# Antibody side chains at a helix and loop surface of ABCG3

A surface that mixes nonpolar side chains with both kinds of charge poses a chemical problem: a binder must displace water without stranding the polar groups that water once satisfied. A series of antibody Fv variants was ranked against such a site on ABC transporter G family member 3 (ABCG3) of Arabidopsis thaliana. All structures and outcomes were computational predictions, untested by experiment.

Target sequence: IAWKDLTVTMKGKRKYSDKVVKSSNGYAFPGTMTVIMGPAKSGKSTLLRALAGRLPPSAKMYGEVFVNGSKSHMPYGSYGFVERETQLIGSLTVREFLYYSALLQLPGFLFQKRSVVEDAIQAMSLSDYANKLIGGHCYMKGLRSGERRRVSIARELVMRPHILFIDEPLYHLDSVSALLMMVTLKKLASMGCTLVFTIYQSSTEVFGLFDRICLLSNGNTLFFGETLACLQHFSNAGFPCPI

Starting Fv: VH: EVQLQQSGPGLVKPSQTLSLTCAISGDSVSSNSIAWSWIRQSPSRGLEWLGYTYYRSKWHNDYAVSVKGRITINPDTSKNQFSLQLNSVTPEDTAVFYCARLLNDFWSGYDYFDHWGQGTLVTVSS VL: DIVMTQSPDSLAVSLGERATINCKSSQSVLYSSQNKNYLAWYQQKPGQPPNLLIYWASTRESGVPDRFSGSGSGTDFTLTISSLQAEDVAVYYCLQRDSSPFTFGPGTKVEIK

Structure prediction before any mutation:
Amino acid sequence: IAWKDLTVTMKGKRKYSDKVVKSSNGYAFPGTMTVIMGPAKSGKSTLLRALAGRLPPSAKMYGEVFVNGSKSHMPYGSYGFVERETQLIGSLTVREFLYYSALLQLPGFLFQKRSVVEDAIQAMSLSDYANKLIGGHCYMKGLRSGERRRVSIARELVMRPHILFIDEPLYHLDSVSALLMMVTLKKLASMGCTLVFTIYQSSTEVFGLFDRICLLSNGNTLFFGETLACLQHFSNAGFPCPI
Amino acid sequence: EVQLQQSGPGLVKPSQTLSLTCAISGDSVSSNSIAWSWIRQSPSRGLEWLGYTYYRSKWHNDYAVSVKGRITINPDTSKNQFSLQLNSVTPEDTAVFYCARLLNDFWSGYDYFDHWGQGTLVTVSS
Amino acid sequence: DIVMTQSPDSLAVSLGERATINCKSSQSVLYSSQNKNYLAWYQQKPGQPPNLLIYWASTRESGVPDRFSGSGSGTDFTLTISSLQAEDVAVYYCLQRDSSPFTFGPGTKVEIK
Repeated sequence: IAWKDLTVTMKGKRKYSDKVVKSSNGYAFPGTMTVIMGPAKSGKSTLLRALAGRLPPSAKMYGEVFVNGSKSHMPYGSYGFVERETQLIGSLTVREFLYYSALLQLPGFLFQKRSVVEDAIQAMSLSDYANKLIGGHCYMKGLRSGERRRVSIARELVMRPHILFIDEPLYHLDSVSALLMMVTLKKLASMGCTLVFTIYQSSTEVFGLFDRICLLSNGNTLFFGETLACLQHFSNAGFPCPI
Repeated sequence: EVQLQQSGPGLVKPSQTLSLTCAISGDSVSSNSIAWSWIRQSPSRGLEWLGYTYYRSKWHNDYAVSVKGRITINPDTSKNQFSLQLNSVTPEDTAVFYCARLLNDFWSGYDYFDHWGQGTLVTVSS
Repeated sequence: DIVMTQSPDSLAVSLGERATINCKSSQSVLYSSQNKNYLAWYQQKPGQPPNLLIYWASTRESGVPDRFSGSGSGTDFTLTISSLQAEDVAVYYCLQRDSSPFTFGPGTKVEIK
């Protein structure tokens, strides 16, 4: 996926449209992790939604988005989009939740549906939790935030997406869970899935796992490139990241 | 180097049970992402899928509606083989029977019969 | 059940010439979210089991010569042998796997003229 001169405007509190994303350019290669970083209100979630074709009705997009060199809209089910917070069904086990998702979403044979569920469980490191209840009921302690987040991503993997967009995969995770999530996502990317996600901030350990970085501030793309080139860019300019 | 070797009798009387076996080399009958299938071929019906058995957390079977109620496909993990039993056969069940491997690859979406046994002609006649 | 039809029933082609085989399904076998047609082509030589040639309508299986090509989408599909060789004498079958049960076409016999 690639984007060129991408501008997104939204209705502000006043009559005038506010530019939330301003002339952004970038790309994500197949099987890589591309991260959109920036502080709150930097436009990172808006850029993510623009790339996925998920902008709200109040937003307008200008510029171009290319998928495999084409200006085509991505068909439903060809990509996954993981919201910052996802509703799970606590009375189901992890396997049951994913299996019912496969039944509702996929055509074909039960073998293929069962296979996708087991592959998604393995891909998201959920094997030890597959037969556990998701939980969240008042008398029942369920999965922890990290596992719940991985279940949310696994649900989207059931569709076998070529590209997976994730809004804040590390949201509300402790440092150990955040590192596990990023290692898991890196492994997922290496298996052929293209990942594009937003991050508010990251540790040095997590930062080293990213393939490409799109750095945003106030809707402006301050840098786009490989992780190592990002470090050299700001070192050469004499600035830490201006966020 | 996956090979499927079939065995079983070539003549079965009407109303009896047809029984065939497929031995697997170069793979395991309990392999994840594999469904072990039986397919038959006759002049009147052409190629016809009968069913398969597979292991995904437990053993499962899916059978074609045309033979459901008469067919059983069983894995044998100790011998690394799987079998076909077709009950109450009639002369219309006369066909060449093939075992076949259905490989499913999650990321590529590959999901086709890639290896077949040599075939066993089974004649149902008195 | 998805009914598969093939045309012609048999085809005689001179060595080195193009052979074209058509397959039609009673409903679409396109998985639109993945942009993949769940259609395969099998070759069966006399006395042998079927052998996979083409999957996803147009992708050659490993080891299949470049003279075999598949095309089409949705309900209409074509197998083309660009330069027929003596070893290509066989019956060719299409198979759909979009929905249960698997269903095969009736076959097209290819012979040398």

The prefixes H: and L: mark the antibody's heavy and light chains, and target residues carry no prefix. Numbering is sequential along each chain.

## The heavy-chain loops and their light-chain neighbours

Round 1 combined H:I34G, H:G109Q and L:S32L, in CDR-H1, CDR-H3 and CDR-L1 respectively. The starting Fv had no reliable placement on the target, so the original contacts were unknown. Predicted affinity was lower, and the start remained the running best. The variant could not be placed reliably either, leaving the decline unexplained.

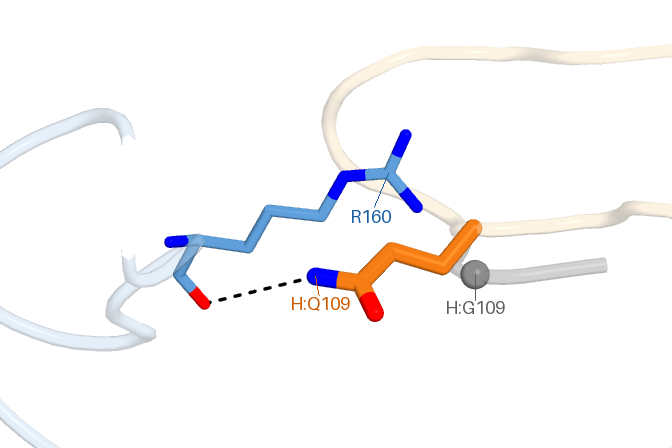
The H:G109Q site is shown with Arg160, with the old side chain gray, the new one orange and the target blue. Here and below, any dashes link polar atoms that lie close in one sampled model; the text follows the consensus of the predictions, so the two can differ.

Round 2 introduced H:N104V and H:W107M in CDR-H3 and L:D98S in CDR-L3, again with no known contacts to compare. This variant was predicted to bind more weakly and was discarded. Its orientation was too uncertain to suggest why.

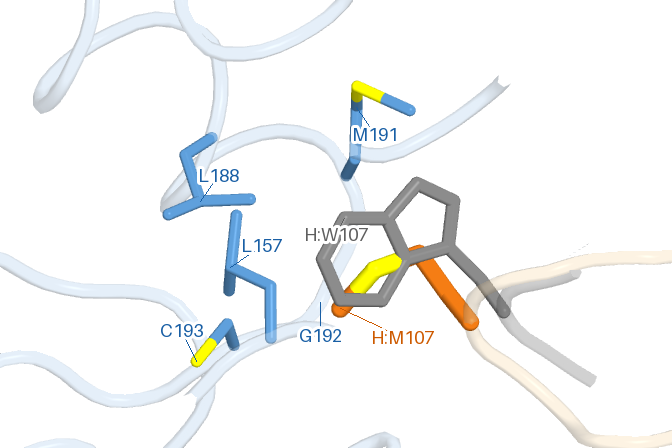
H:W107M is shown with Leu157, Leu188, Met191 and Cys193.

Round 3 applied H:I34A, H:L103T and H:N104Y to the same unplaced start. The modelled interaction became stronger, and all three substitutions entered the running best. In the now defined complex, H:Tyr104 lay against the helical residues Phe111 and Ser115, H:Ala34 grazed Phe111, and H:Thr103 made no consistent contact. The tyrosine ring plausibly supplied a broad packing face that asparagine and valine lacked, although its contribution was not isolated.

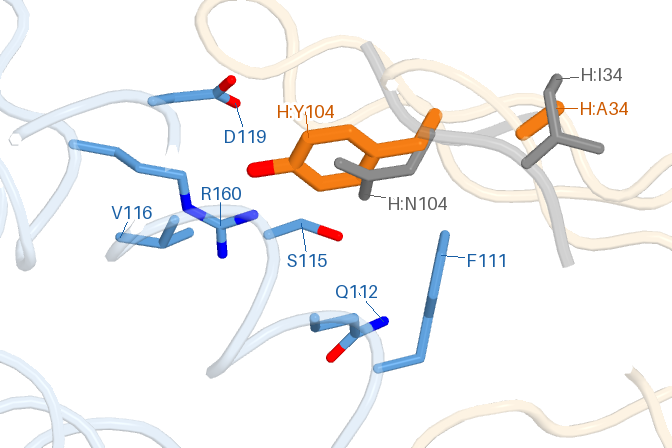
H:N104Y and H:I34A are shown with Phe111, Gln112, Ser115, Val116, Asp119 and Arg160.

## CDR-H2 opposite Arg114

Round 4 paired H:H60W in CDR-H2 with L:R97S in CDR-L3. The histidine had rested on Arg114, while L:Arg97 had brushed Phe109 and Gln112. Predicted affinity was essentially unchanged, and the running best stood. H:Trp60 still met Arg114, and L:Ser97 kept only a faint contact with Phe109. Elsewhere, CDR-H2 gained contacts while H:Trp107 lost Leu188, so gains and losses may have cancelled.

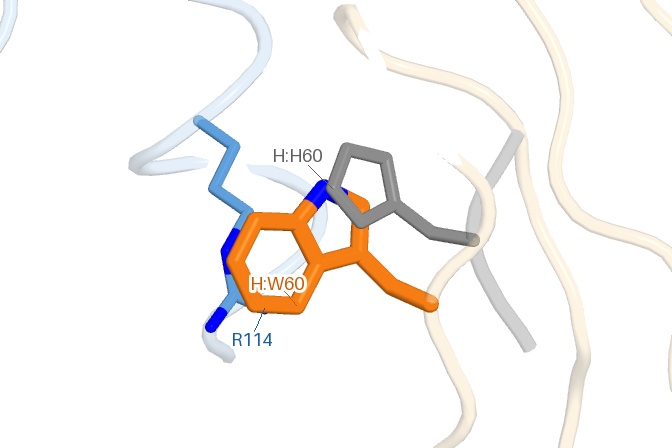
H:H60W is shown with Arg114.

In round 5, H:H60D replaced the same histidine, and H:L102I altered a CDR-H3 leucine that lay against Phe111. The modelled interaction became far weaker, and the pair was rejected. No dependable binding geometry remained. Aspartate might attract arginine but offers no ring to lie against it, and isoleucine branches closer to the backbone than leucine; either change could have spoiled the fit.

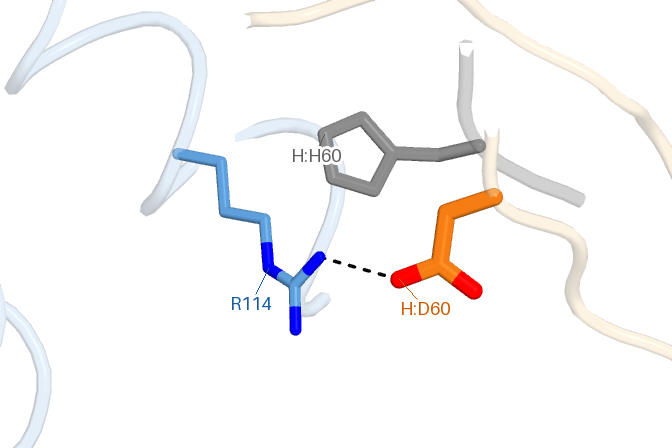
H:H60D is shown with Arg114.

## CDR-H3, CDR-H2 and the light-chain loops

Round 6 made H:D111L, L:Y31T and L:R97N. H:Asp111 had hydrogen-bonded to Gln112, L:Tyr31 had covered the loop residue Pro107, and L:Arg97 had lightly touched Phe109 and Gln112. Predicted affinity fell, and none was kept. H:Leu111 contacted Phe109, Phe111 and Gln112 without the hydrogen bond, while L:Thr31 scarcely reached Pro107 and L:Asn97 only grazed Phe109. The added nonpolar contact perhaps failed to repay the loss of a polar bond and of ring packing on proline.

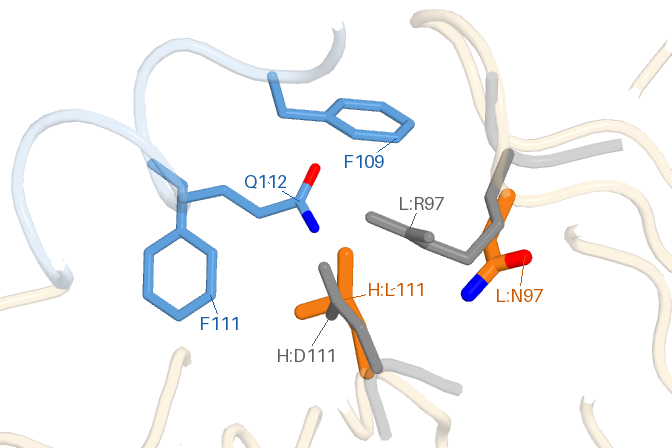
H:D111L and L:R97N are shown with Phe109, Phe111 and Gln112.

Round 7 combined H:H60Y, opposite Arg114, with L:Q34Y and L:D98Y. L:Gln34 had skimmed Gly77, Met159, Arg160 and His162, and L:Asp98 had shared a backbone hydrogen bond with Gly108. The variant was predicted to bind slightly more tightly and became the running best. H:Tyr60 retained the Arg114 contact, and L:Tyr34 settled against Met159 and Arg160, hydrogen-bonding to the Met159 backbone. L:Tyr98 lost the Gly108 bond and only brushed that loop. Firmer contact from CDR-L1 may have helped, but the three effects could not be separated.

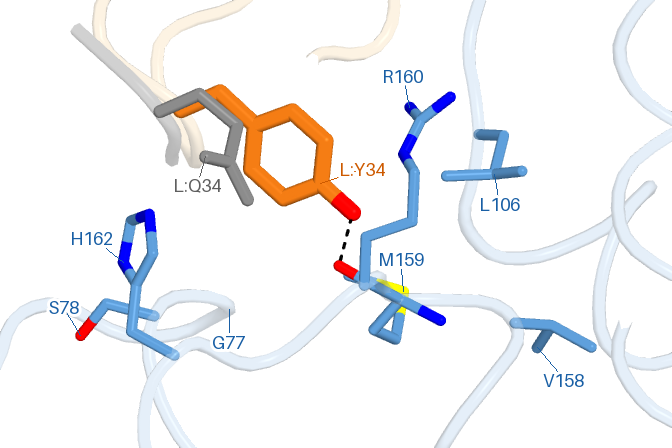
L:Q34Y is shown with target residues including Gly77, Met159, Arg160 and His162.

Round 8 tested L:R97T alone, where the arginine now pressed against Phe109. The modelled interaction weakened, so arginine stayed. Threonine hardly reached Phe109, and the Fv shifted: H:Ala35 and H:Tyr54 lost Phe111, although H:Arg56 gained a salt bridge to Asp119. A short side chain probably supported Phe109 poorly. Serine and asparagine had also made only faint contact there, but accompanying substitutions obscured their effects.

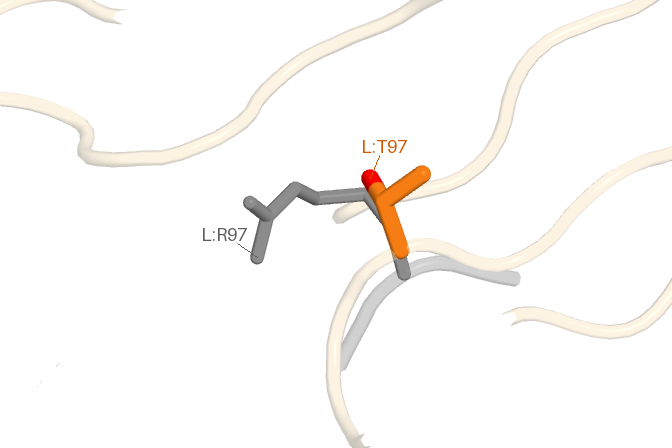
L:R97T is shown with the old binder laid onto the new pose and no target residue near enough to draw.

Round 9 joined H:Y60G to the reversions L:Y34Q and L:Y98D. These tyrosines had respectively contacted Arg114, engaged Met159 and Arg160, and skimmed the loop from Pro107 to Phe109. Predicted affinity was much lower, and the tyrosines were retained. The complex could no longer be modelled with confidence. Because both restored residues had been compatible with a defined complex earlier, suspicion fell on glycine, which removes the side chain and loosens the backbone.

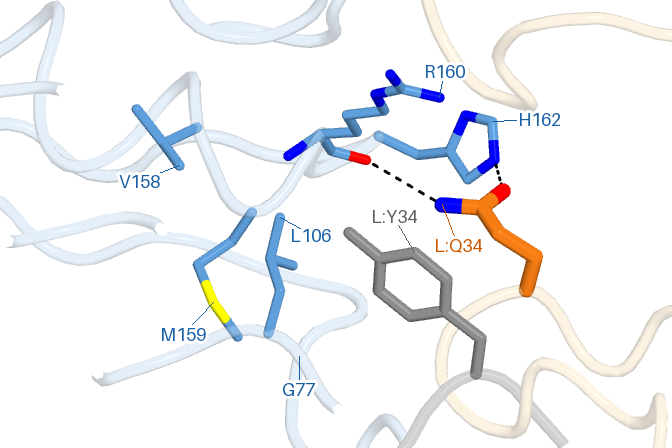
L:Y34Q is shown with target residues including Val158, Met159 and Arg160.

Round 10 changed only the tyrosine resting on Arg114, through H:Y60R. The variant was predicted to bind more weakly and was set aside. H:Arg60 still touched Arg114 but brought two positive charges together, and H:Tyr104 lost its hydrogen bond to Asp119. Repulsion was a likely cause, consistent with the tolerance of largely uncharged rings at this position.

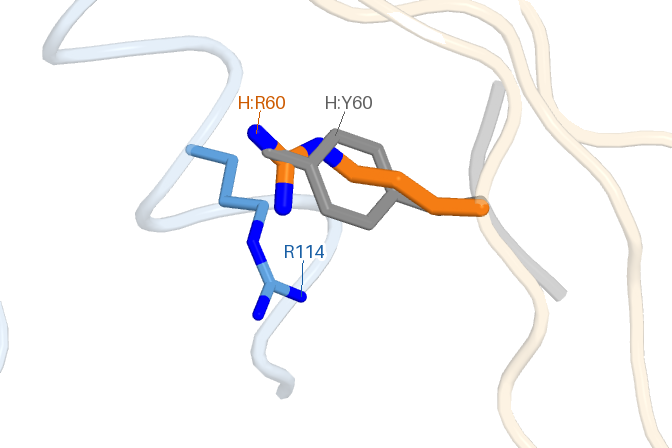
H:Y60R is shown with Arg114.

## The Phe109 loop and the adjoining helices

Round 11 introduced L:R97Y in place of the arginine lying against Phe109. Predicted affinity was higher, making this the running best. The tyrosine also packed against Phe109, while H:Tyr52 gained contact with that ring and a hydrogen bond to the Phe111 backbone. H:Arg56 lost Phe111 and Arg114 and moved its Ser115 bond to the backbone. A large, neutral aromatic probably suited Phe109 better than either a charged chain or a short polar one.

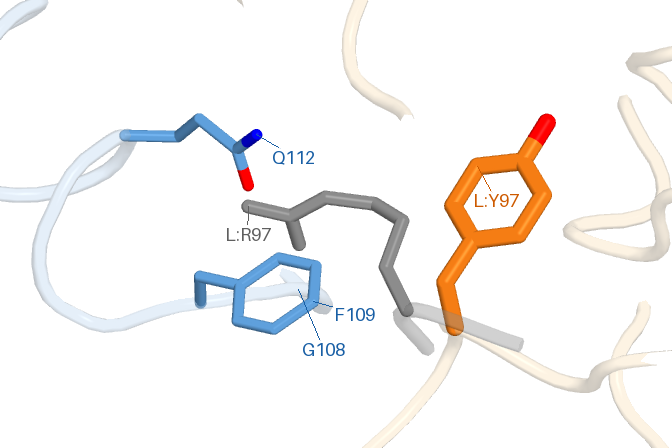
L:R97Y is shown with Gly108, Phe109 and Gln112.

Round 12 made H:F106N in CDR-H3. The phenylalanine had nestled among Val116, Asp119, Leu157 and Arg160, with its backbone hydrogen-bonded to Arg160. The modelled interaction grew far weaker, and the substitution was dropped. The Fv had no reliable placement, suggesting that a small amide could not replace the ring against valine, leucine and the aliphatic stem of arginine.

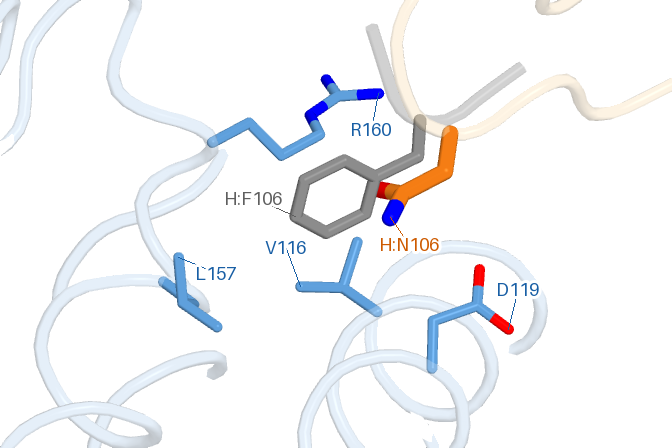
H:F106N is shown with Val116, Asp119, Leu157 and Arg160.

In round 13, L:F102Y added a hydroxyl to a CDR-L3 ring that touched Gly108 and Phe109. Predicted affinity declined, and phenylalanine was kept. Tyrosine held Phe109 but lost Gly108, and H:Tyr52 gave up the contacts gained in round 11. The hydroxyl may have disturbed a close fit, which new hydrogen bonds elsewhere did not offset.

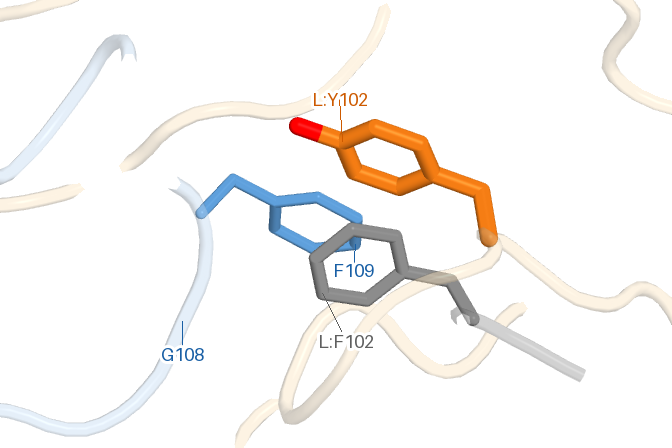
L:F102Y is shown with Gly108 and Phe109.

Round 14 enlarged three residues through H:A34Y, H:Y54W and H:D111Y. H:Ala34 had grazed Phe111, H:Tyr54 had covered Phe111 and hydrogen-bonded to Arg114, and H:Asp111 had touched Gln112 and formed a salt bridge with Arg160. The variant was predicted to bind much more weakly and was rejected. H:Tyr34 still made little contact, H:Trp54 met Phe111, Arg114 and Ser115 without the hydrogen bond, and H:Tyr111 exchanged the salt bridge for a hydrogen bond. Bonds from H:Arg56 and H:Thr103 also disappeared. Extra bulk apparently came at the expense of polar pairing, though no single substitution could be blamed.

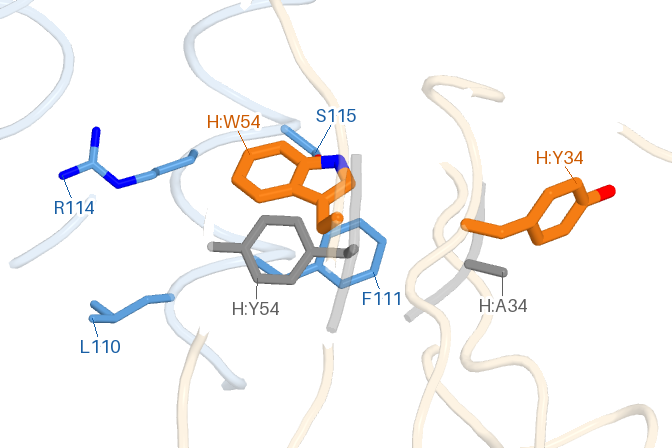
H:Y54W and H:A34Y are shown with Leu110, Phe111, Arg114 and Ser115.

## The assembled interface

The best design overall came from round 11 and carried H:I34A, H:H60Y, H:L103T, H:N104Y, L:Q34Y, L:R97Y and L:D98Y. Its predicted affinity was far higher than that of the start, and its interface was modelled with moderate confidence.

Final Fv: VH: EVQLQQSGPGLVKPSQTLSLTCAISGDSVSSNSAAWSWIRQSPSRGLEWLGYTYYRSKWYNDYAVSVKGRITINPDTSKNQFSLQLNSVTPEDTAVFYCARLTYDFWSGYDYFDHWGQGTLVTVSS VL: DIVMTQSPDSLAVSLGERATINCKSSQSVLYSSYNKNYLAWYQQKPGQPPNLLIYWASTRESGVPDRFSGSGSGTDFTLTISSLQAEDVAVYYCLQYYSSPFTFGPGTKVEIK

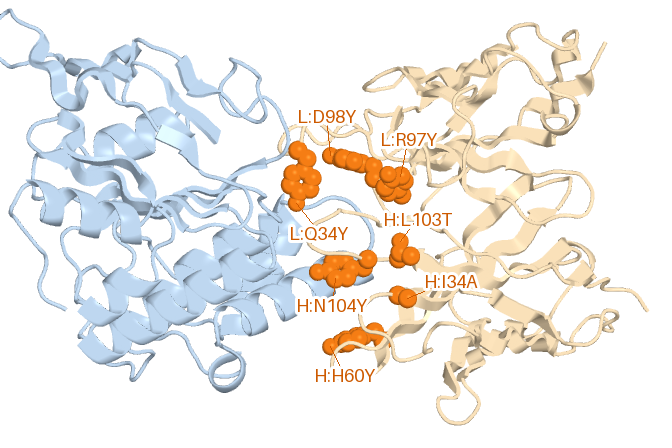
The final complex is shown with the target pale blue, the binder pale orange and side chains that differ from the start as orange spheres.

The predictions favored aromatic coverage of the target's nonpolar groups. Single substitutions gave the clearest support for phenylalanine at H:106 against Val116 and Leu157, tyrosine at L:97 and phenylalanine at L:102 against Phe109, and tyrosine over arginine at H:60 against Arg114. Combined substitutions and modelled contacts gave more tentative support to H:Tyr104 along the Phe111 helix, H:Trp107 against Leu188 and Met191, L:Tyr31 on Pro107 and L:Tyr34 on Met159.

The favored design also supplied polar partners for the target's charges, pairing H:Asp111 with Arg160, H:Arg56 with Asp119 and H:Tyr54 with Arg114. The predictions disfavored a positive charge at H:60, small polar residues at H:106 or L:97, a hydroxyl on the L:102 ring, and, less certainly, added bulk that displaced existing hydrogen bonds and salt bridges.